A phenylalanine sits on a loop of our target, flanked by a lysine and an aspartate, beside a sheet that mixes greasy and charged side chains. The target is a PepSY domain-containing protein from Bacillales, possibly just one domain of it, and the binder was a helical miniprotein of 93 residues.

Here is the target: MSPNLTLNVVLDIAQQYKNKYELSGDISGDLEGAIRFYSKFDKVNGAVWLVVVNIESNDFFAENEYTIVISDREASVKYIIDPNGHVHSPESKRK

And here is the starting binder: SEAADDALADEVAAEVQRAFEALRRGEPNPLTTPEMARELARAERTGLGELLAAIFRIWFRLLNRVARRRKGVTRKVRQKARRRLVDRLDALR

Every structure and outcome I describe reflects how a computer model saw the interface, and none was measured at the bench.

That phenylalanine is the target's Phe41. At the start, the binder's third helix lay against it, against neighbouring Asp42, and along the target's stretch from Ile81 to Gly85. The fourth helix crossed a more polar surface, including the target's Arg36, Tyr38 and Glu65. Each design was compared with the best one so far, which I'll call the reference.

The first design carried A53V, and predicted binding was weaker. The binder's Ala53, in the third helix, had rested against the target's Phe41 and Asp42. With valine, the binder could not be placed reliably, so there were no new contacts to inspect. A branched side chain may have been too bulky where a methyl group fitted, and valine is also less at home in a helix.

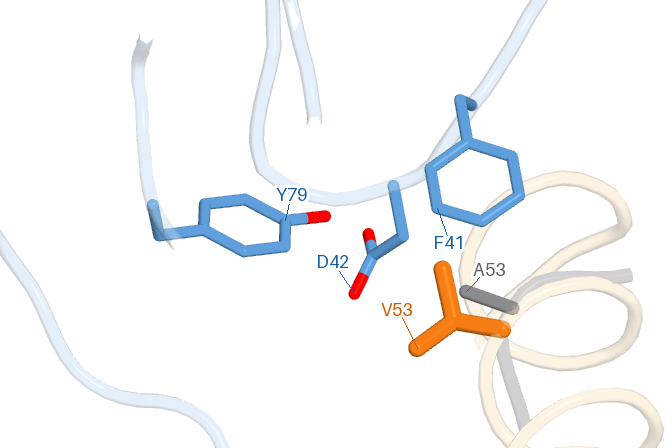
The A53V swap, with the old side chain in gray, the new one in orange, and the target's Phe41, Asp42 and Tyr79 in blue. Throughout, dashed lines are the polar contacts of just the one model drawn; the text follows the consensus of the predictions, so the two can differ.

With T46E + V86Q, the modelled interaction got stronger. In the binder's second helix, Thr46 had made no lasting contact, while glutamate just grazed the target's Lys43. In the fourth helix, glutamine lay against the target's Arg36, as valine had. An acid near lysine and an amide near arginine both make chemical sense, but this design could not separate their effects. Both swaps went forward into the new reference.

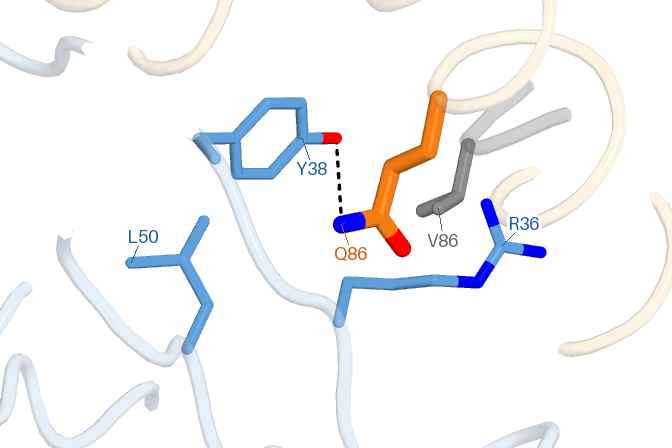
The V86Q swap beside the target's Arg36, Tyr38 and Leu50.

Next came F56N + D87E, which was predicted to destabilize the complex severely. The binder's Phe56 had reached from the third helix into a hydrophobic patch formed by the target's Phe41, Leu50, Thr67 and Ile81. Asp87, on the fourth helix, had formed a salt bridge with the target's Arg36. The variant had no dependable bound arrangement. I would suspect the missing ring, since glutamate keeps aspartate's charge, although the swaps came together.

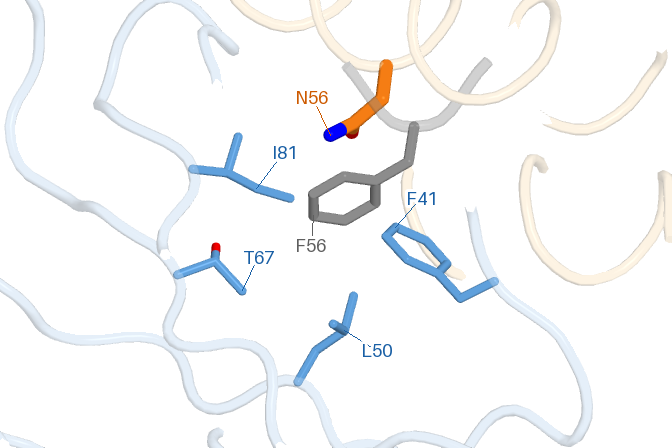
The F56N swap among the target's Phe41, Leu50, Thr67 and Ile81.

R61Q left computed binding about where it was. From the third helix, Arg61 had hydrogen-bonded to the target's His86 and to the backbone of its Asn84. Glutamine gave up those bonds but still leaned on Asn84, which suggests that they contributed little. The reference kept its arginine.

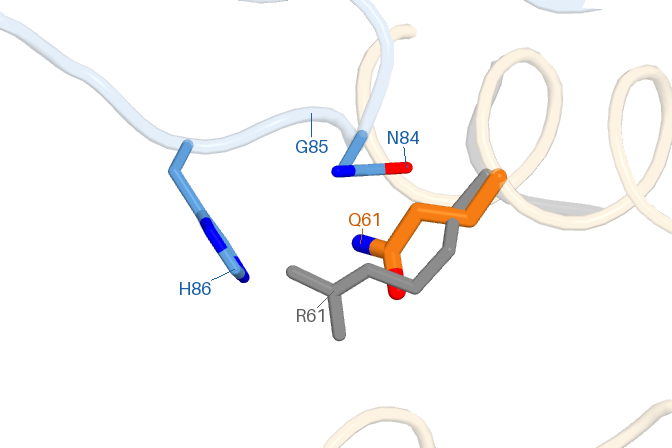
The R61Q swap next to the target's Asn84, Gly85 and His86.

With R82K, computed binding went down. Arg82, on the fourth helix, had paired with the target's Glu65, touched Val52 and donated a hydrogen bond to the backbone of Gly33. Lysine preserved the salt bridge and the Val52 contact but lost the backbone bond. Charge alone apparently wasn't enough: arginine's broad, flat tip can engage separate partners in a way that lysine's amine often cannot.

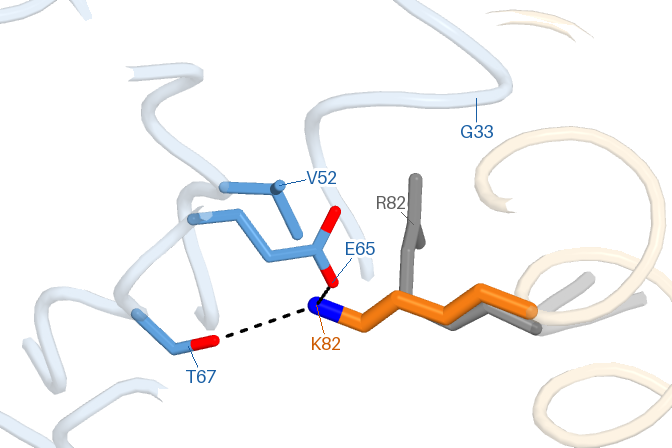
The R82K swap with the target's Gly33, Val52, Glu65 and Thr67.

G49I made the modelled interaction far weaker. Gly49, in the third helix, had come close enough to the target's Asp42 for their backbones to share a hydrogen bond. With isoleucine, no convincing complex emerged. Glycine has no side chain to get in the way, and a bulky, branched replacement probably obstructed that close approach.

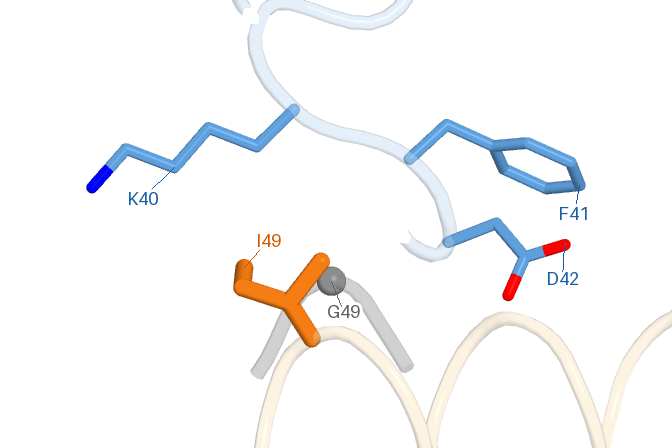
The G49I swap alongside the target's Lys40, Phe41 and Asp42.

For R83L + D87Y, predicted binding was essentially unchanged. These fourth-helix positions had formed salt bridges, Arg83 with the target's Asp30 and Asp87 with its Arg36. Now leucine settled against the target's Gly33 and tyrosine against Arg36. Perhaps packing made up for the lost charge pairs, or perhaps those pairs were worth little, as is common near water. Neither swap was kept.

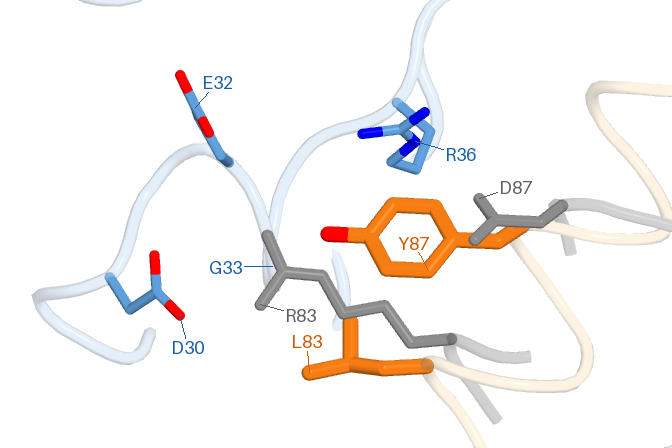
The R83L + D87Y swaps near the target's Asp30, Glu32, Gly33 and Arg36.

Then came F56Q, and computed binding went down sharply. This time the ring that had nestled against the target's Phe41 and its hydrophobic neighbours was the only thing replaced, and that sufficed to leave the binder's placement uncertain. Glutamine has reasonable length, but its polar amide is presumably a poor substitute for a broad nonpolar face.

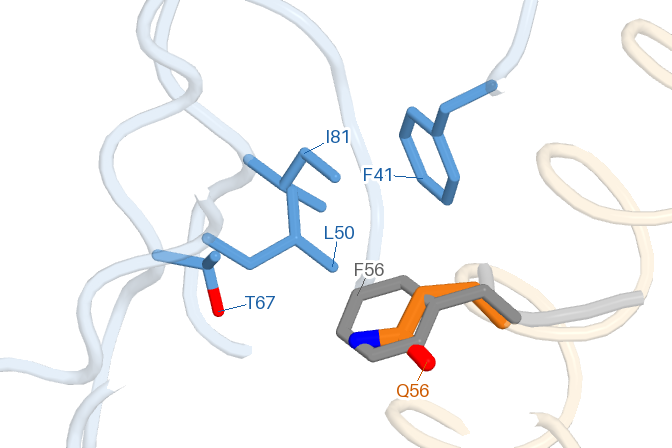
The F56Q swap with the target's Phe41, Leu50, Thr67 and Ile81.

The pair G49N + Q79N was predicted to destabilize the complex. Asparagine at binder position 49 retained the backbone bond to the target's Asp42, though the binder's Glu50 slipped off that residue. On the fourth helix, Gln79 had hydrogen-bonded to the target's Asn54, whereas the shorter asparagine only brushed Asn54 and Glu65. Crowding at one site, lost reach at the other, or both could account for the result.

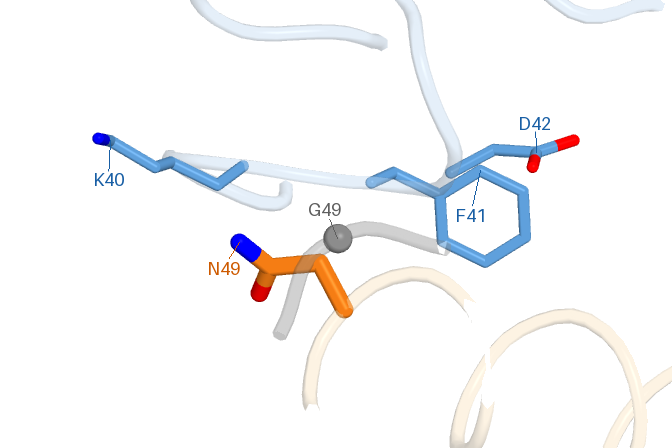
The G49N swap beside the target's Lys40, Phe41 and Asp42.

After E46G, the modelled interaction was much the same. Glycine removed the second helix's glancing contact with the target's Lys43, and the binder's Glu50 picked up a salt bridge to that lysine. Glu46 stayed in the reference but looked dispensable, hinting that V86Q had been the more useful half of the earlier pair.

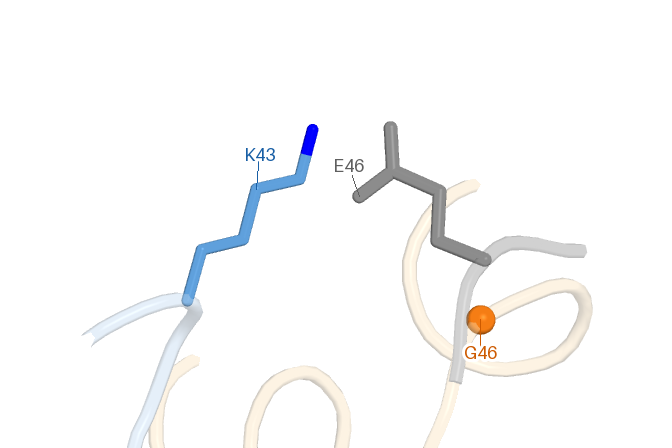
The E46G swap and the target's Lys43.

With W59H, predicted binding was weaker. Neither tryptophan nor histidine at this third-helix position made a consistent contact with the target. The binder's Asn64 merely traded a hydrogen bond to the target's Asn84 for one to the Pro83 backbone, so the contacts don't explain the loss. Tryptophan may have supported the binder's own fold.

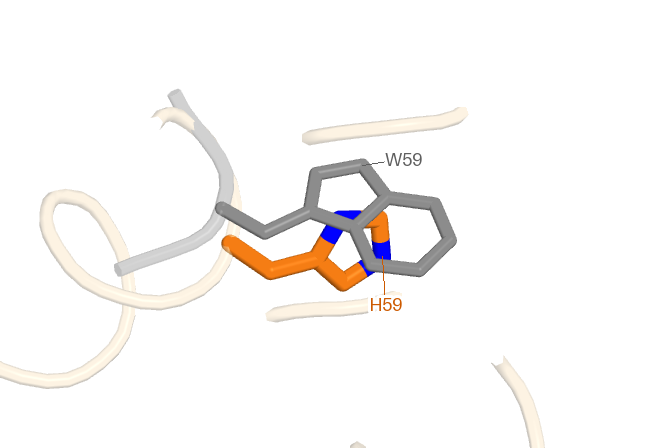
The W59H swap, with no target residue near enough to be drawn.

Q79Y sent computed binding a long way down. The binder's glutamine had offered its amide to the target's Asn54, and with tyrosine the model found no trustworthy way to seat the binder. A large, rigid ring probably could not fit where that slender, flexible side chain had reached.

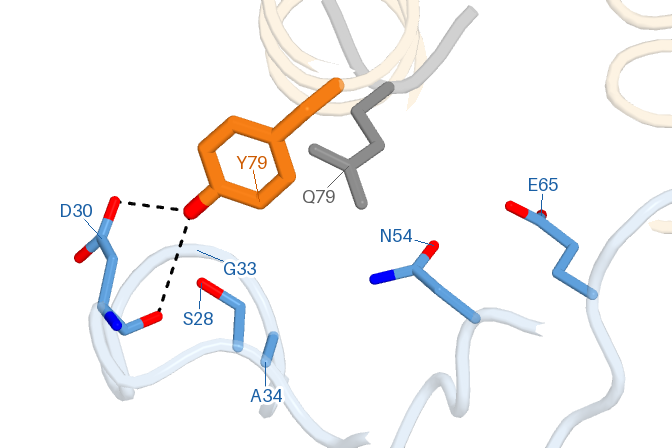
The Q79Y swap amid target residues including Asp30, Gly33, Asn54 and Glu65.

R57K made no real difference to predicted binding. Arg57, in the third helix, had formed a salt bridge with the target's Asp42 while lying across Ile81 and Gly85. Lysine held on to only the Ile81 contact, and was not carried forward. Notice that the same exchange had been costly at position 82: how conservative a swap is depends on its surroundings.

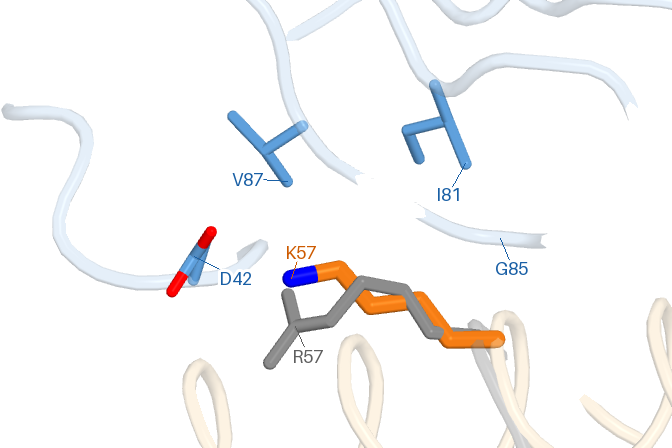
The R57K swap with the target's Asp42, Ile81, Gly85 and Val87.

With R75P, the modelled interaction got much stronger. Arg75, near the beginning of the fourth helix, had been paired with the target's Glu56 in the reference. Proline surrendered that salt bridge and only skimmed the target's Asn64. Farther along the binder, however, Arg83 gained contact with the target's Gly33, and Arg93 with its Tyr38. Proline restricts the backbone and is often comfortable in a helix's first turn, so it may have set this helix in a better position. This design became the reference.

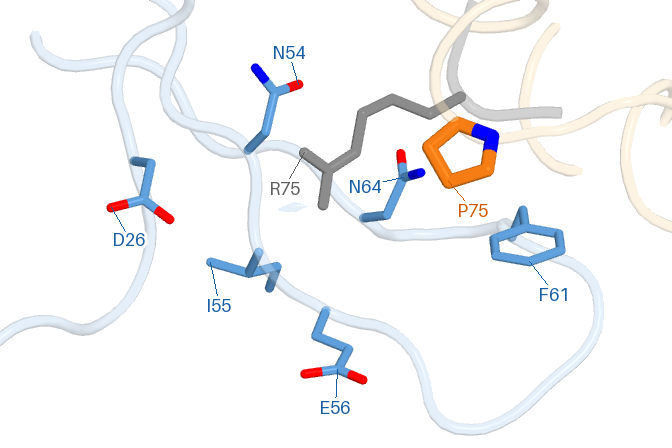
The R75P swap near target residues including Asp26, Asn54, Glu56 and Asn64.

Q86V, which restored the starting residue, was predicted to destabilize the complex greatly. In the current reference, the binder's Gln86 both lay against the target's Arg36 and hydrogen-bonded to Tyr38. Valine kept the packing but could not make that bond, and the link between the binder's Gln79 and the target's Asn54 also disappeared. Here position 86 was tested alone, and glutamine's reach and polar tip seem to have mattered.

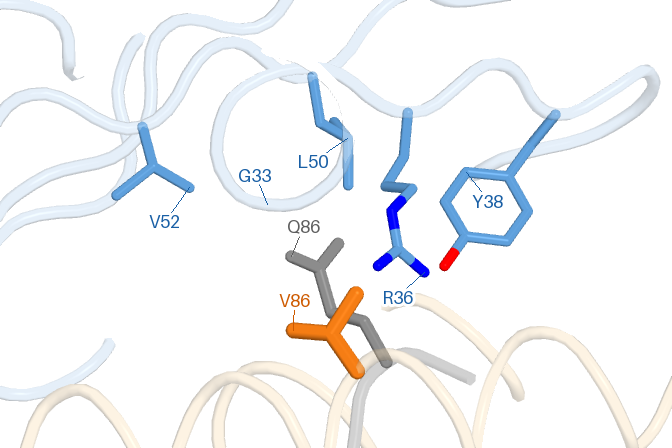
The Q86V swap beside target residues including Arg36, Tyr38 and Leu50.

For F56S, predicted binding was far weaker. Serine put a small hydroxyl group where the binder's ring had met the target's hydrophobic patch, and no well-defined binding mode remained. Even with Pro75 in place, the rest of the interface apparently could not compensate.

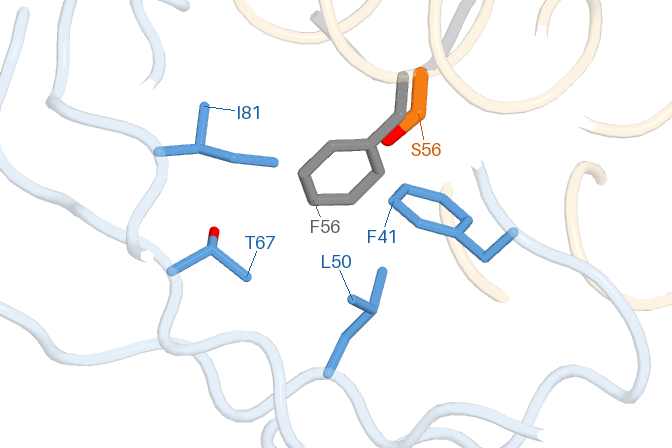
The F56S variant laid onto the earlier design's pose, with the target's Phe41, Leu50, Thr67 and Ile81.

With F56G + R61L, computed binding went down steeply. Glycine stripped away the side chain that had covered the patch around the target's Phe41, while leucine replaced an arginine resting on the target's Asn84. Where the binder sat was again unclear. The other swaps at position 56 make the lost ring the likely cause, though leucine's own effect remained unknown.

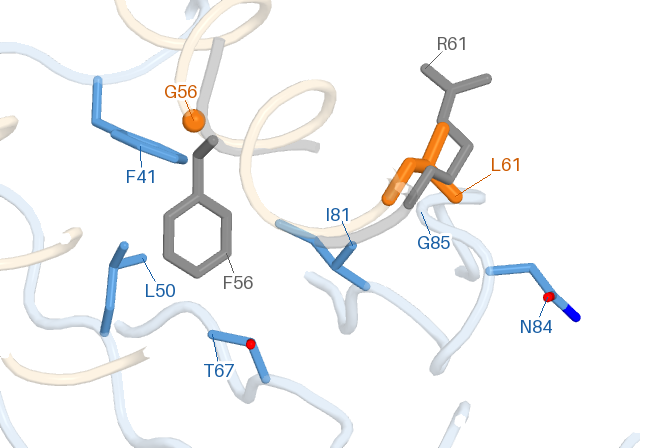
The F56G + R61L variant laid onto the earlier design's pose, with target residues including Phe41, Leu50, Ile81 and Asn84.

F60L was predicted to stabilize the complex. In the third helix, Phe60 had pressed against the target's acidic Glu65, whereas leucine touched Gly85 instead. The binder's Arg78 gained a hydrogen bond to the backbone of the target's Pro83, the binder's Asn64 gained one to the target's Asn84, and Pro75 settled more fully onto the target's Asn64. The smaller hydrophobic side chain may have let the surfaces close together. The swap was kept.

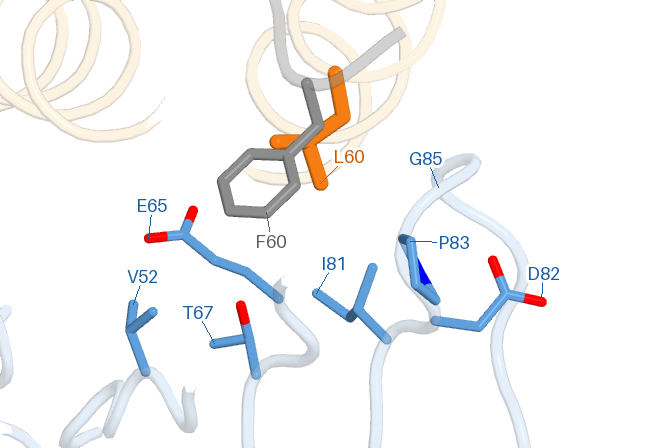
The F60L swap among target residues including Glu65, Ile81, Pro83 and Gly85.

That design was the best overall. It carried T46E + F60L + R75P + V86Q, and its predicted binding was far stronger than that of the starting binder.

Here is its sequence: SEAADDALADEVAAEVQRAFEALRRGEPNPLTTPEMARELARAEREGLGELLAAIFRIWLRLLNRVARRRKGVTPKVRQKARRRLQDRLDALR

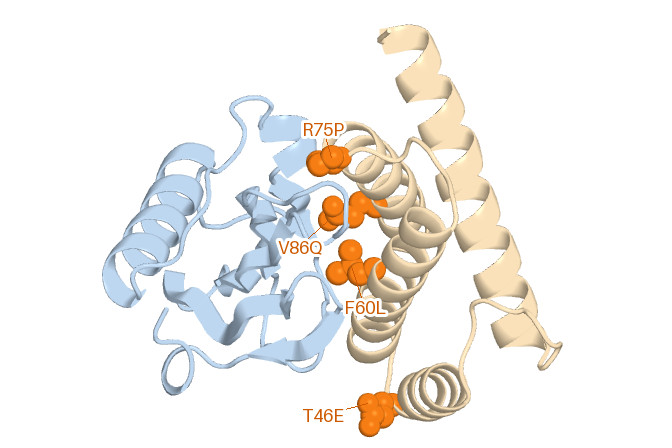
The whole final complex, with the target in pale blue, the binder in pale orange, and the side chains that differ from the start as orange spheres.

So what does this target want from a binder? On the third helix, the predictions favored a large hydrophobic anchor, Phe56, against the target's Phe41, Leu50, Thr67 and Ile81. They favored very small residues, Gly49 and Ala53, where that helix passed the target's Asp42, along with leucine over phenylalanine at 60 and tryptophan over histidine at 59.

On the fourth helix, they favored proline at 75, followed by polar side chains with enough reach: Gln79 for the target's Asn54, Arg82 for its Glu65 and Gly33 backbone, and Gln86 for its Arg36 and Tyr38. Binder positions 46, 57 and 61, and 83 and 87 as a pair, tolerated replacement, so a modelled salt bridge or hydrogen bond was no guarantee of importance. The things to avoid, by these predictions, were small or polar residues at 56, extra bulk at 49, 53 or 79, lysine at 82, and valine at 86.